User: The target is an ImpA N-terminal domain-containing protein from Enterobacteriaceae: MTLNWIQQSVLDTTGGWDNDTQSVPVTAGNDDILALEPEAVALADSEGLDAALNWLQNRPGLTTTRQRWLLRLLMGRIAEQYGKNELAIHLFAELGERAEEVMLSDWEPELLFEVQARHLKLLRLKAGRSEADKVRLNPLMEQLLAGLIAVDPVRASVLCA

The starting design is a 63-residue minibinder: SSRIYEEFYELLERLRREGISVLKFFDRAEDFIEEALEAGEISEEEADELFSIAVRYMLRYMA

A model of the two together, with the target as the first chain:
Amino acid sequence: MTLNWIQQSVLDTTGGWDNDTQSVPVTAGNDDILALEPEAVALADSEGLDAALNWLQNRPGLTTTRQRWLLRLLMGRIAEQYGKNELAIHLFAELGERAEEVMLSDWEPELLFEVQARHLKLLRLKAGRSEADKVRLNPLMEQLLAGLIAVDPVRASVLCA
Amino acid sequence: SSRIYEEFYELLERLRREGISVLKFFDRAEDFIEEALEAGEISEEEADELFSIAVRYMLRYMA
């Protein structure tokens, strides 16, 4: 059983890796929370990012740690898409830390890979703006990359390129 | 040291009581942090810590 979710993560890498950018794979919606993404994007386009984030945050019926984790992932995706990079960085950082605390019951290896990859991408953008940030953030960026390689070296090698 | 962190927590509590939106909450937190950075009152690492505090506060108390 444990090996199946690792193999599933590897098999799902083919759909997002054909671009010439350092794009992060977007995990396909795998339950009701992530399936809200198109509606959140439509709301952000029509009423603004603020409306979309509040709509997500105020959802009723989030009773499990997994549901709350997934909602925060969606908030991070939306924040990144609309250019709120500092918010997205810290959302993805919190998601990565929370995953370590709850992995035995709610581990989603494909989603954790996405979170860490998006986190690394945004840190590289931040580090590119300032030599001081590059030096300061390099240990964290190296740690994130090493974790990505350990999970899926093929997908991680594209991020390194 | 602790005076900036104390002022930051007071700001977050005030924003929560005002019932402002998530995005405005983070924009206000970011403004405070950037102002403290420009004034030389905090380091870049302290700025990251304060932003992380704001995110955890929002996720815990404004949801």

Where do they meet?

Model: The binder's second and third helices cover a mostly helical site, where target Leu53, Leu87 and Leu91 lie among charged residues such as Asp50, Lys84, Lys126 and Arg136. All structures and binding changes here are computed, with none confirmed by measurement.

User: What happens with binder substitutions Glu45 to Arg, Phe51 to His, Leu59 to Ala and Ala63 to Leu?

Model: Together they are predicted to be harmless, and the start remains the baseline. His51 loses target Glu86 and Ala59 loses target Leu91, while Leu63 settles against target Gln57 and Met75. Losses and gains may cancel.

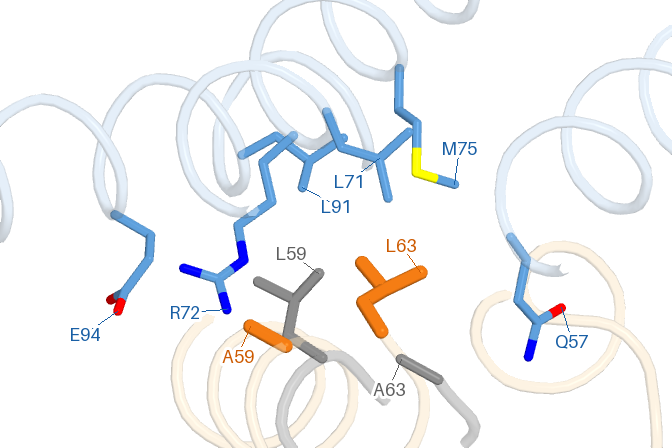
Leu59 to Ala and Ala63 to Leu near target Gln57, Arg72, Met75 and Leu91, with old side chains gray, new ones orange and target residues blue. Only one of the repeated predictions is pictured each time, with dashes for its possible hydrogen bonds; the discussion ignores those that don't recur across predictions.

User: Ser21 to Lys, Val22 to Ser and Asp48 to Met?

Model: This variant ranks far worse. No reliable binding pose emerges. It removes the side chains that hydrogen-bond to target Asp50, rest on target Leu53, and pair with target Lys126 and Arg136; any of these losses could matter.

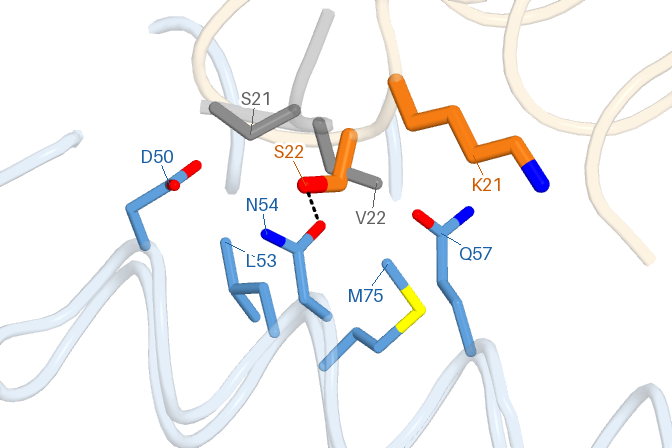
Val22 to Ser and Ser21 to Lys near target Asp50, Leu53 and Gln57.

User: Glu34 to Phe?

Model: It is predicted to improve binding and becomes the baseline. Neither side chain touches the target consistently, but binder Glu30 gains a salt bridge to target Lys84, so the benefit may be indirect.

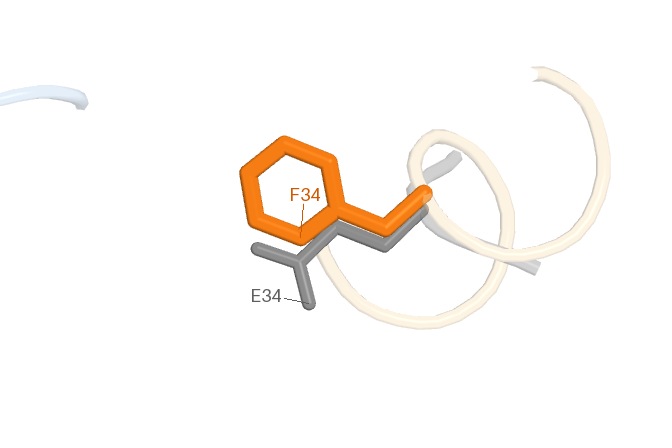
Glu34 to Phe, with no target residue close enough to draw.

User: Glu30 to Gln, Asp48 to Tyr, Val55 to Ile and Ala63 to Ile?

Model: Predicted binding is weaker. Neutral Gln30 and Tyr48 give up salt bridges to target Lys84, Lys126 and Arg136. New packing, Ile55 on target Glu94 and Ile63 on target Met75, apparently cannot compensate.

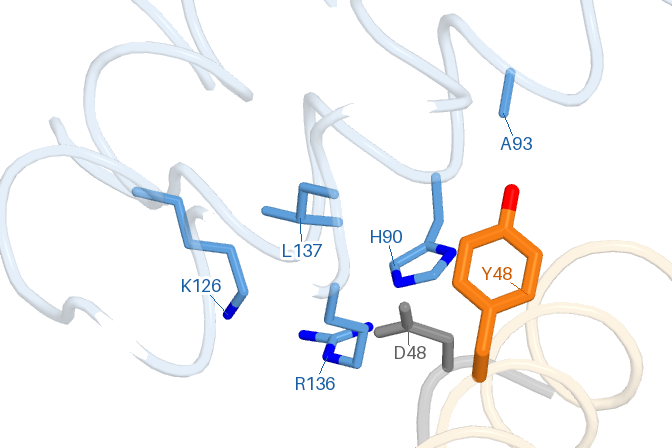
Asp48 to Tyr near target His90, Lys126 and Arg136.

User: Glu30 to Asp, Ser52 to Thr and Leu59 to Met?

Model: The variant underperforms badly in silico. Asp30, perhaps too short, no longer reaches target Lys84, and binder Asp27 loses that partner too. Met59 trades target Leu91 for Glu94, while Thr52 only grazes the surface.

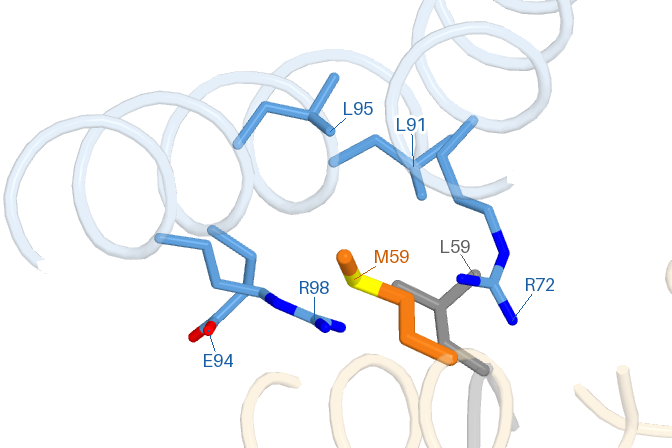
Leu59 to Met near target Arg72, Leu91 and Glu94.

User: Leu59 to Val by itself?

Model: That is predicted to be harmful. Val59 still touches target Arg72 but loses the backbone hydrogen bond to it and the packing on target Leu91. Ala59 kept that bond, so valine's branching, awkward in helices, may matter beyond its size.

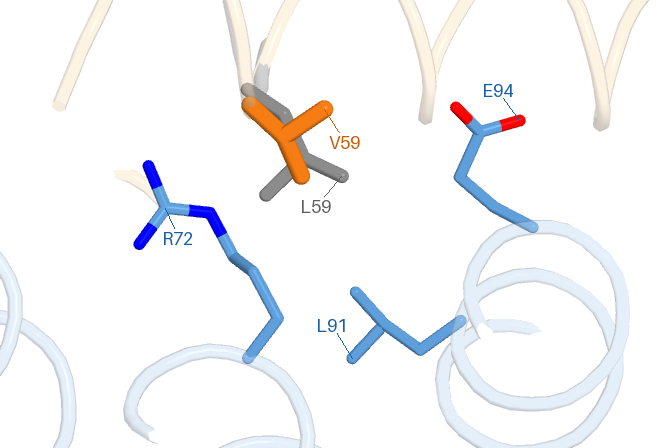
Leu59 to Val near target Arg72, Leu91 and Glu94.

User: Ser21 to Thr, Glu45 to Asp and Ala63 to Ile?

Model: This ranks better and becomes the baseline. Thr21 keeps the hydrogen bond to target Asp50 and, with an extra methyl group, packs against it and target Asn54. Asp45 gains a salt bridge to target Arg136, and Ile63 reaches target Met75. Any of them could contribute.

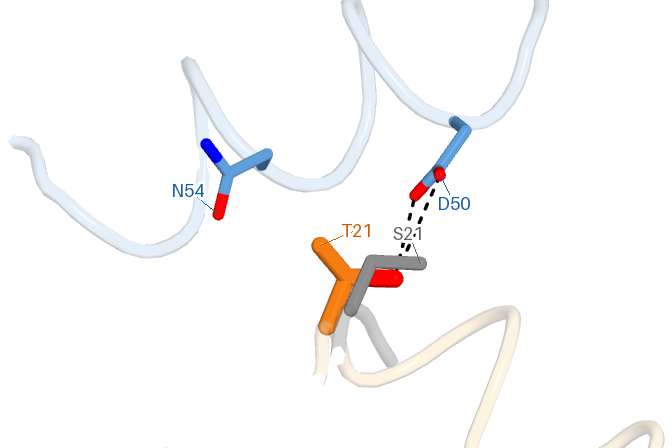
Ser21 to Thr beside target Asp50 and Asn54.

User: Phe51 to Leu?

Model: Predicted binding is about unchanged, so the baseline stays. Leu51 keeps target His90 and loses target Glu86, suggesting the ring is dispensable.

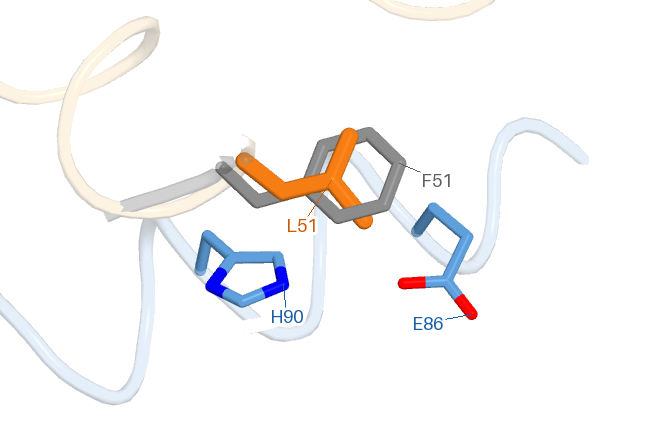
Phe51 to Leu beside target Glu86 and His90.

User: Val22 to Phe?

Model: It is predicted to impair binding severely. Beyond valine's contact with target Gln57, the ring reaches target Leu53 and Met75, but the binder shifts. Its Thr21 packing and Lys24 salt bridge with target Asp50 disappear, suggesting the bulk fits poorly in this baseline.

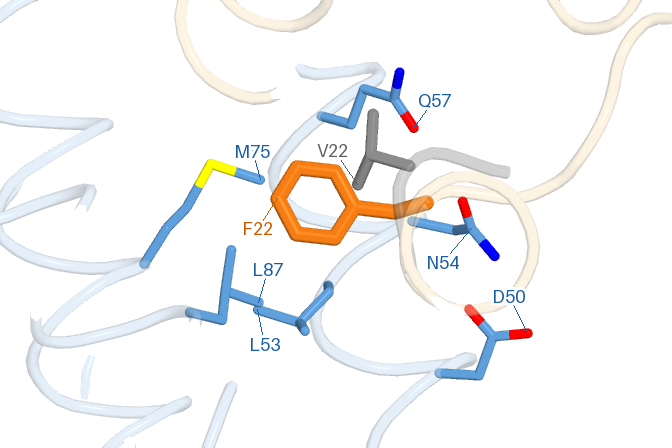
Val22 to Phe near target Leu53, Gln57 and Met75.

User: Asp48 to Ser, Phe51 to Tyr and Ser52 to His?

Model: These rank worse. Ser48 cannot form salt bridges with target Lys126 and Arg136, and His52 loses serine's hydrogen bond to target Glu94. Tyr51 packs as phenylalanine did, so the polar losses seem likelier causes.

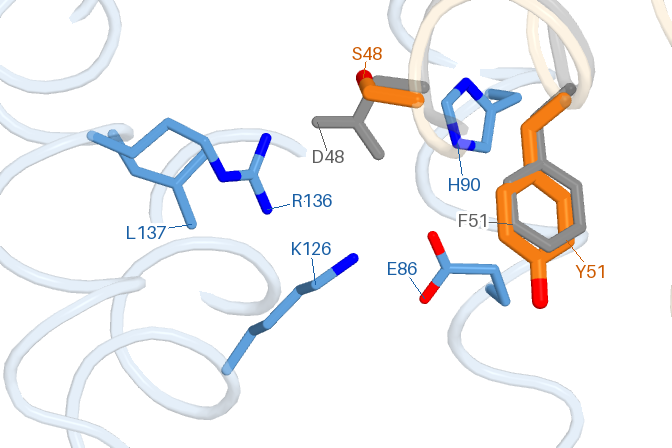
Asp48 to Ser and Phe51 to Tyr near target Glu86, His90, Lys126 and Arg136.

User: Thr21 to Ile, Val22 to Lys, Asp45 to Glu and Met62 to Arg?

Model: Predicted binding is much weaker. Ile21 has no hydroxyl for target Asp50, Glu45 loses the salt bridge to target Arg136, and Arg62 brings positive charge near target Arg68. Lys22's hydrogen bond to target Asn58 seems poor compensation.

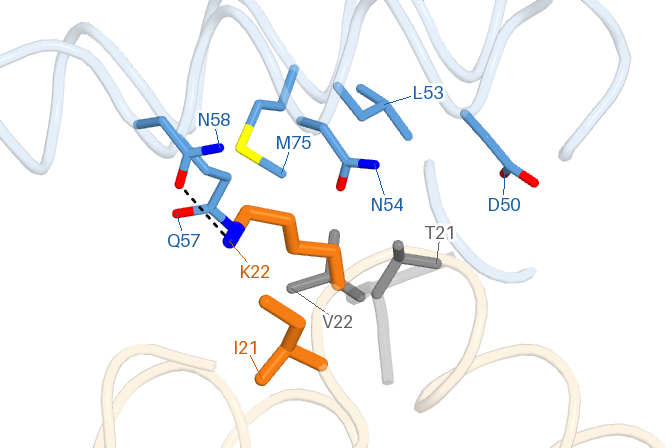
Val22 to Lys and Thr21 to Ile near target Asp50, Asn54, Gln57 and Asn58.

User: Glu44 to Tyr, Arg56 to Leu, Leu59 to Val and Ile63 to Thr?

Model: The combination underperforms in silico. Tyr44 and Leu56 forfeit salt bridges to target Arg136 and Glu94 respectively, and Thr63 loses target Met75. Val59 again retains only packing on target Arg72.

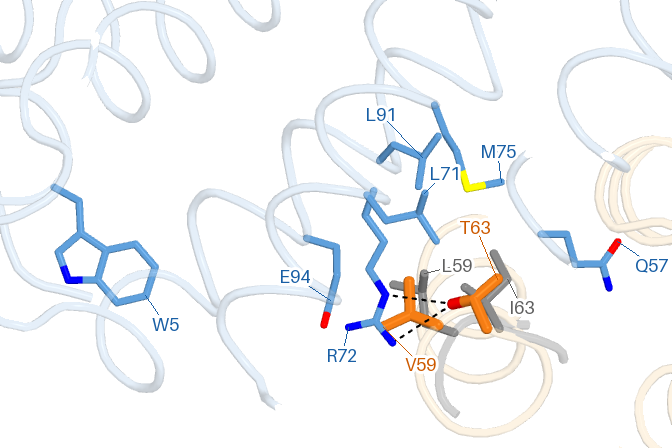
Leu59 to Val and Ile63 to Thr near target Arg72, Met75 and Leu91.

User: Lys24 to Asn, Phe26 to Met and Asp48 to Glu?

Model: They are predicted to be very harmful. Asn24 loses the salt bridge to target Asp50, and Met26 loses target Glu86. Glu48 keeps its salt bridges, but its extra length may crowd binder Glu44 and Asp45, which stop packing on target Arg136.

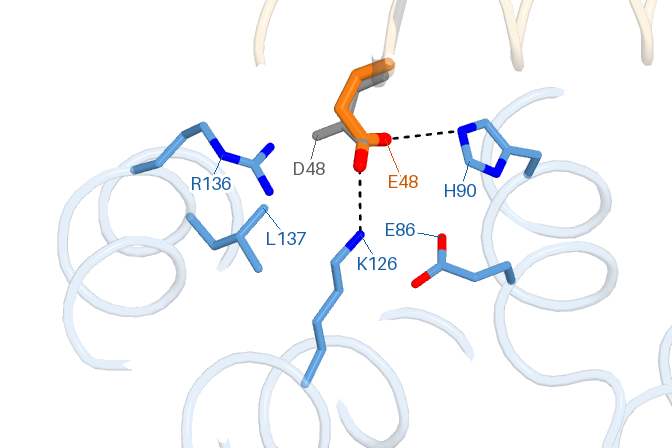
Asp48 to Glu near target His90, Lys126 and Arg136.

User: Ser52 to Gly, Met58 to Tyr, Leu59 to Met and Ile63 to Val?

Model: This ranks much worse. Gly52 loses the hydrogen bond to target Glu94, while Met59 preserves leucine's contacts. Tyr58 reaches target Gln57 and Met75, and Val63 moves to target Arg72. The binder shifts, possibly from tyrosine's bulk, and loosens its hold on target Asp50.

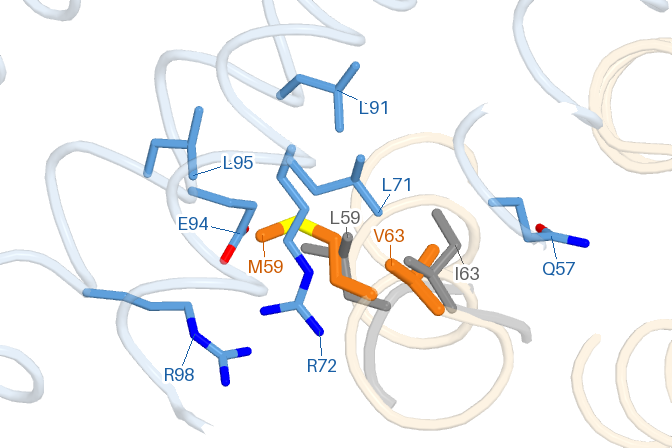
Leu59 to Met and Ile63 to Val near target Gln57, Arg72 and Leu91.

User: Asp48 to Asn, Phe51 to Asn, Leu59 to Tyr and Met62 to Tyr?

Model: Predicted binding is far weaker. The binder has no dependable placement, so contacts cannot explain the result. Losing the charge facing target Lys126 and Arg136 is one possibility.

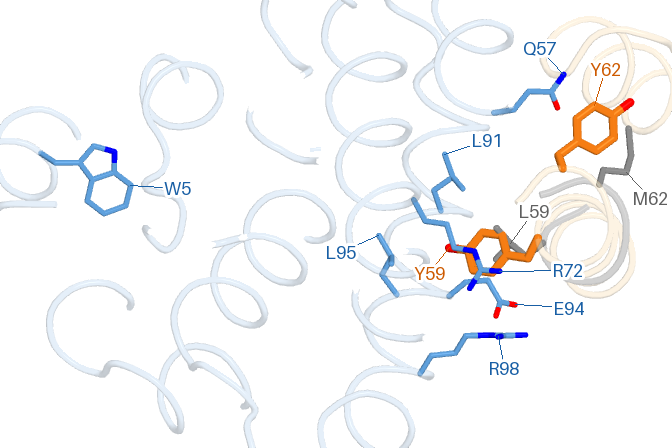
Leu59 to Tyr and Met62 to Tyr near target Gln57, Arg72 and Leu91.

User: Val22 to Phe, Phe51 to Leu, Leu59 to Trp and Met62 to Asn?

Model: This variant outperforms the baseline in silico and replaces it. Trp59 spreads across target Thr65, Arg68, Trp69, Arg72, Glu94 and Arg98, where long side chains suit a broad ring. Phe22 now nestles against target Leu53, Arg72, Met75, Leu87 and Leu91. Leu51 keeps target His90, and Asn62 keeps the backbone hydrogen bond to target Gln57.

Phe22 alone ranked far worse, so context matters. Perhaps Trp59 leaves it room by vacating target Leu91, though no variant tests that pair alone.

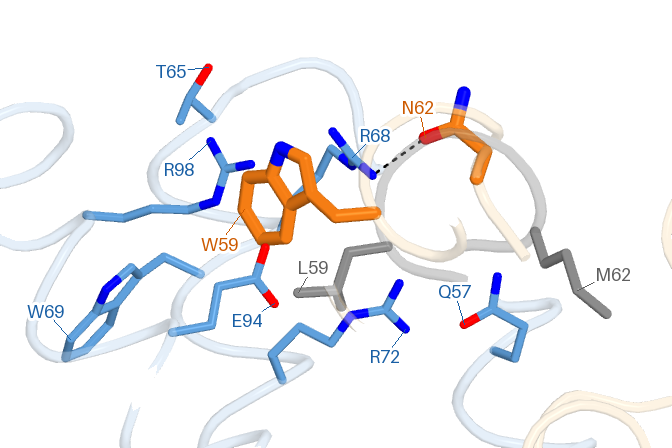
Leu59 to Trp and Met62 to Asn near target Gln57, Arg68, Trp69, Arg72 and Arg98.

User: Leu23 to Phe, Glu30 to Asp and Ile63 to Phe?

Model: These are predicted to impair binding greatly. Phe23 adds contact with target Lys84, but binder Asp27 and Asp30 both lack their positions' earlier salt bridges to it. Phe63 also loses a backbone hydrogen bond to target Gln57.

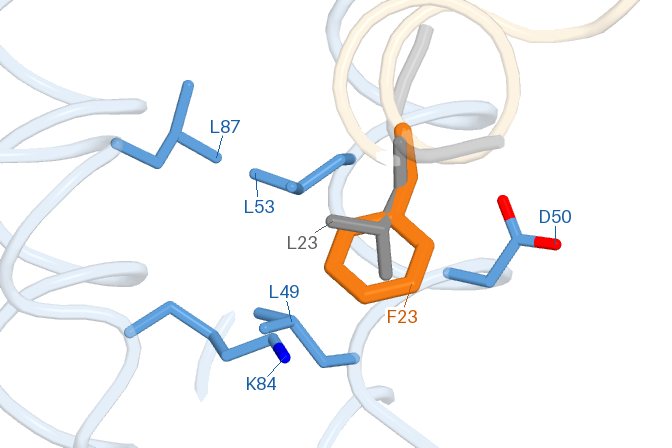
Leu23 to Phe near target Leu49, Asp50, Leu53 and Lys84.

User: Which design is best overall?

Model: The baseline carrying Thr21, Phe22, Phe34, Asp45, Leu51, Trp59, Asn62 and Ile63 ranks far better than the start, with a confidently predicted interface: SSRIYEEFYELLERLRREGITFLKFFDRAEDFIFEALEAGEISEDEADELLSIAVRYMWRYNI

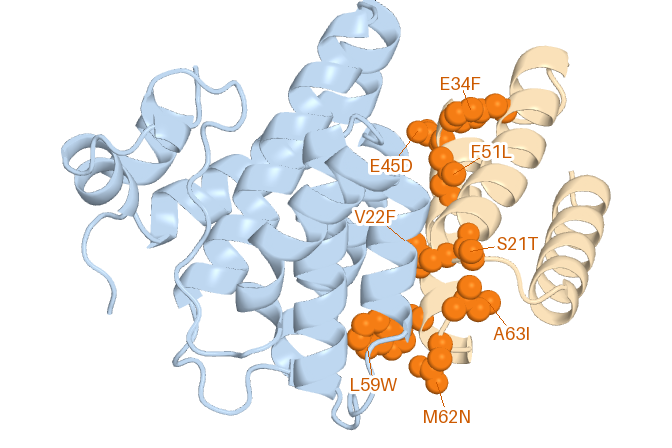
The whole final complex, with the target pale blue, the binder pale orange and side chains that differ from the start as orange spheres.

User: What does this target want from a binder?

Model: The predictions favor a hydrophobic center: binder Phe22, Leu23, Phe26 and Val55 over the target's leucines, with Trp59 beside target Trp69 and Arg72. Binder position 51 accepts leucine or phenylalanine against target His90, and Phe34 is preferred to glutamate.

Around that center, they favor matched polar partners: binder Thr21 and Lys24 for target Asp50, binder Asp27 and Glu30 for target Lys84, and binder Glu44, Asp45 and Asp48 for the target's basic patch of Lys126, Arg129 and Arg136.

They disfavor valine at binder position 59 and Phe22 without its accompanying substitutions. Shortening binder Glu30 or replacing binder Asp48 also looks risky, though that evidence comes only from combined substitutions.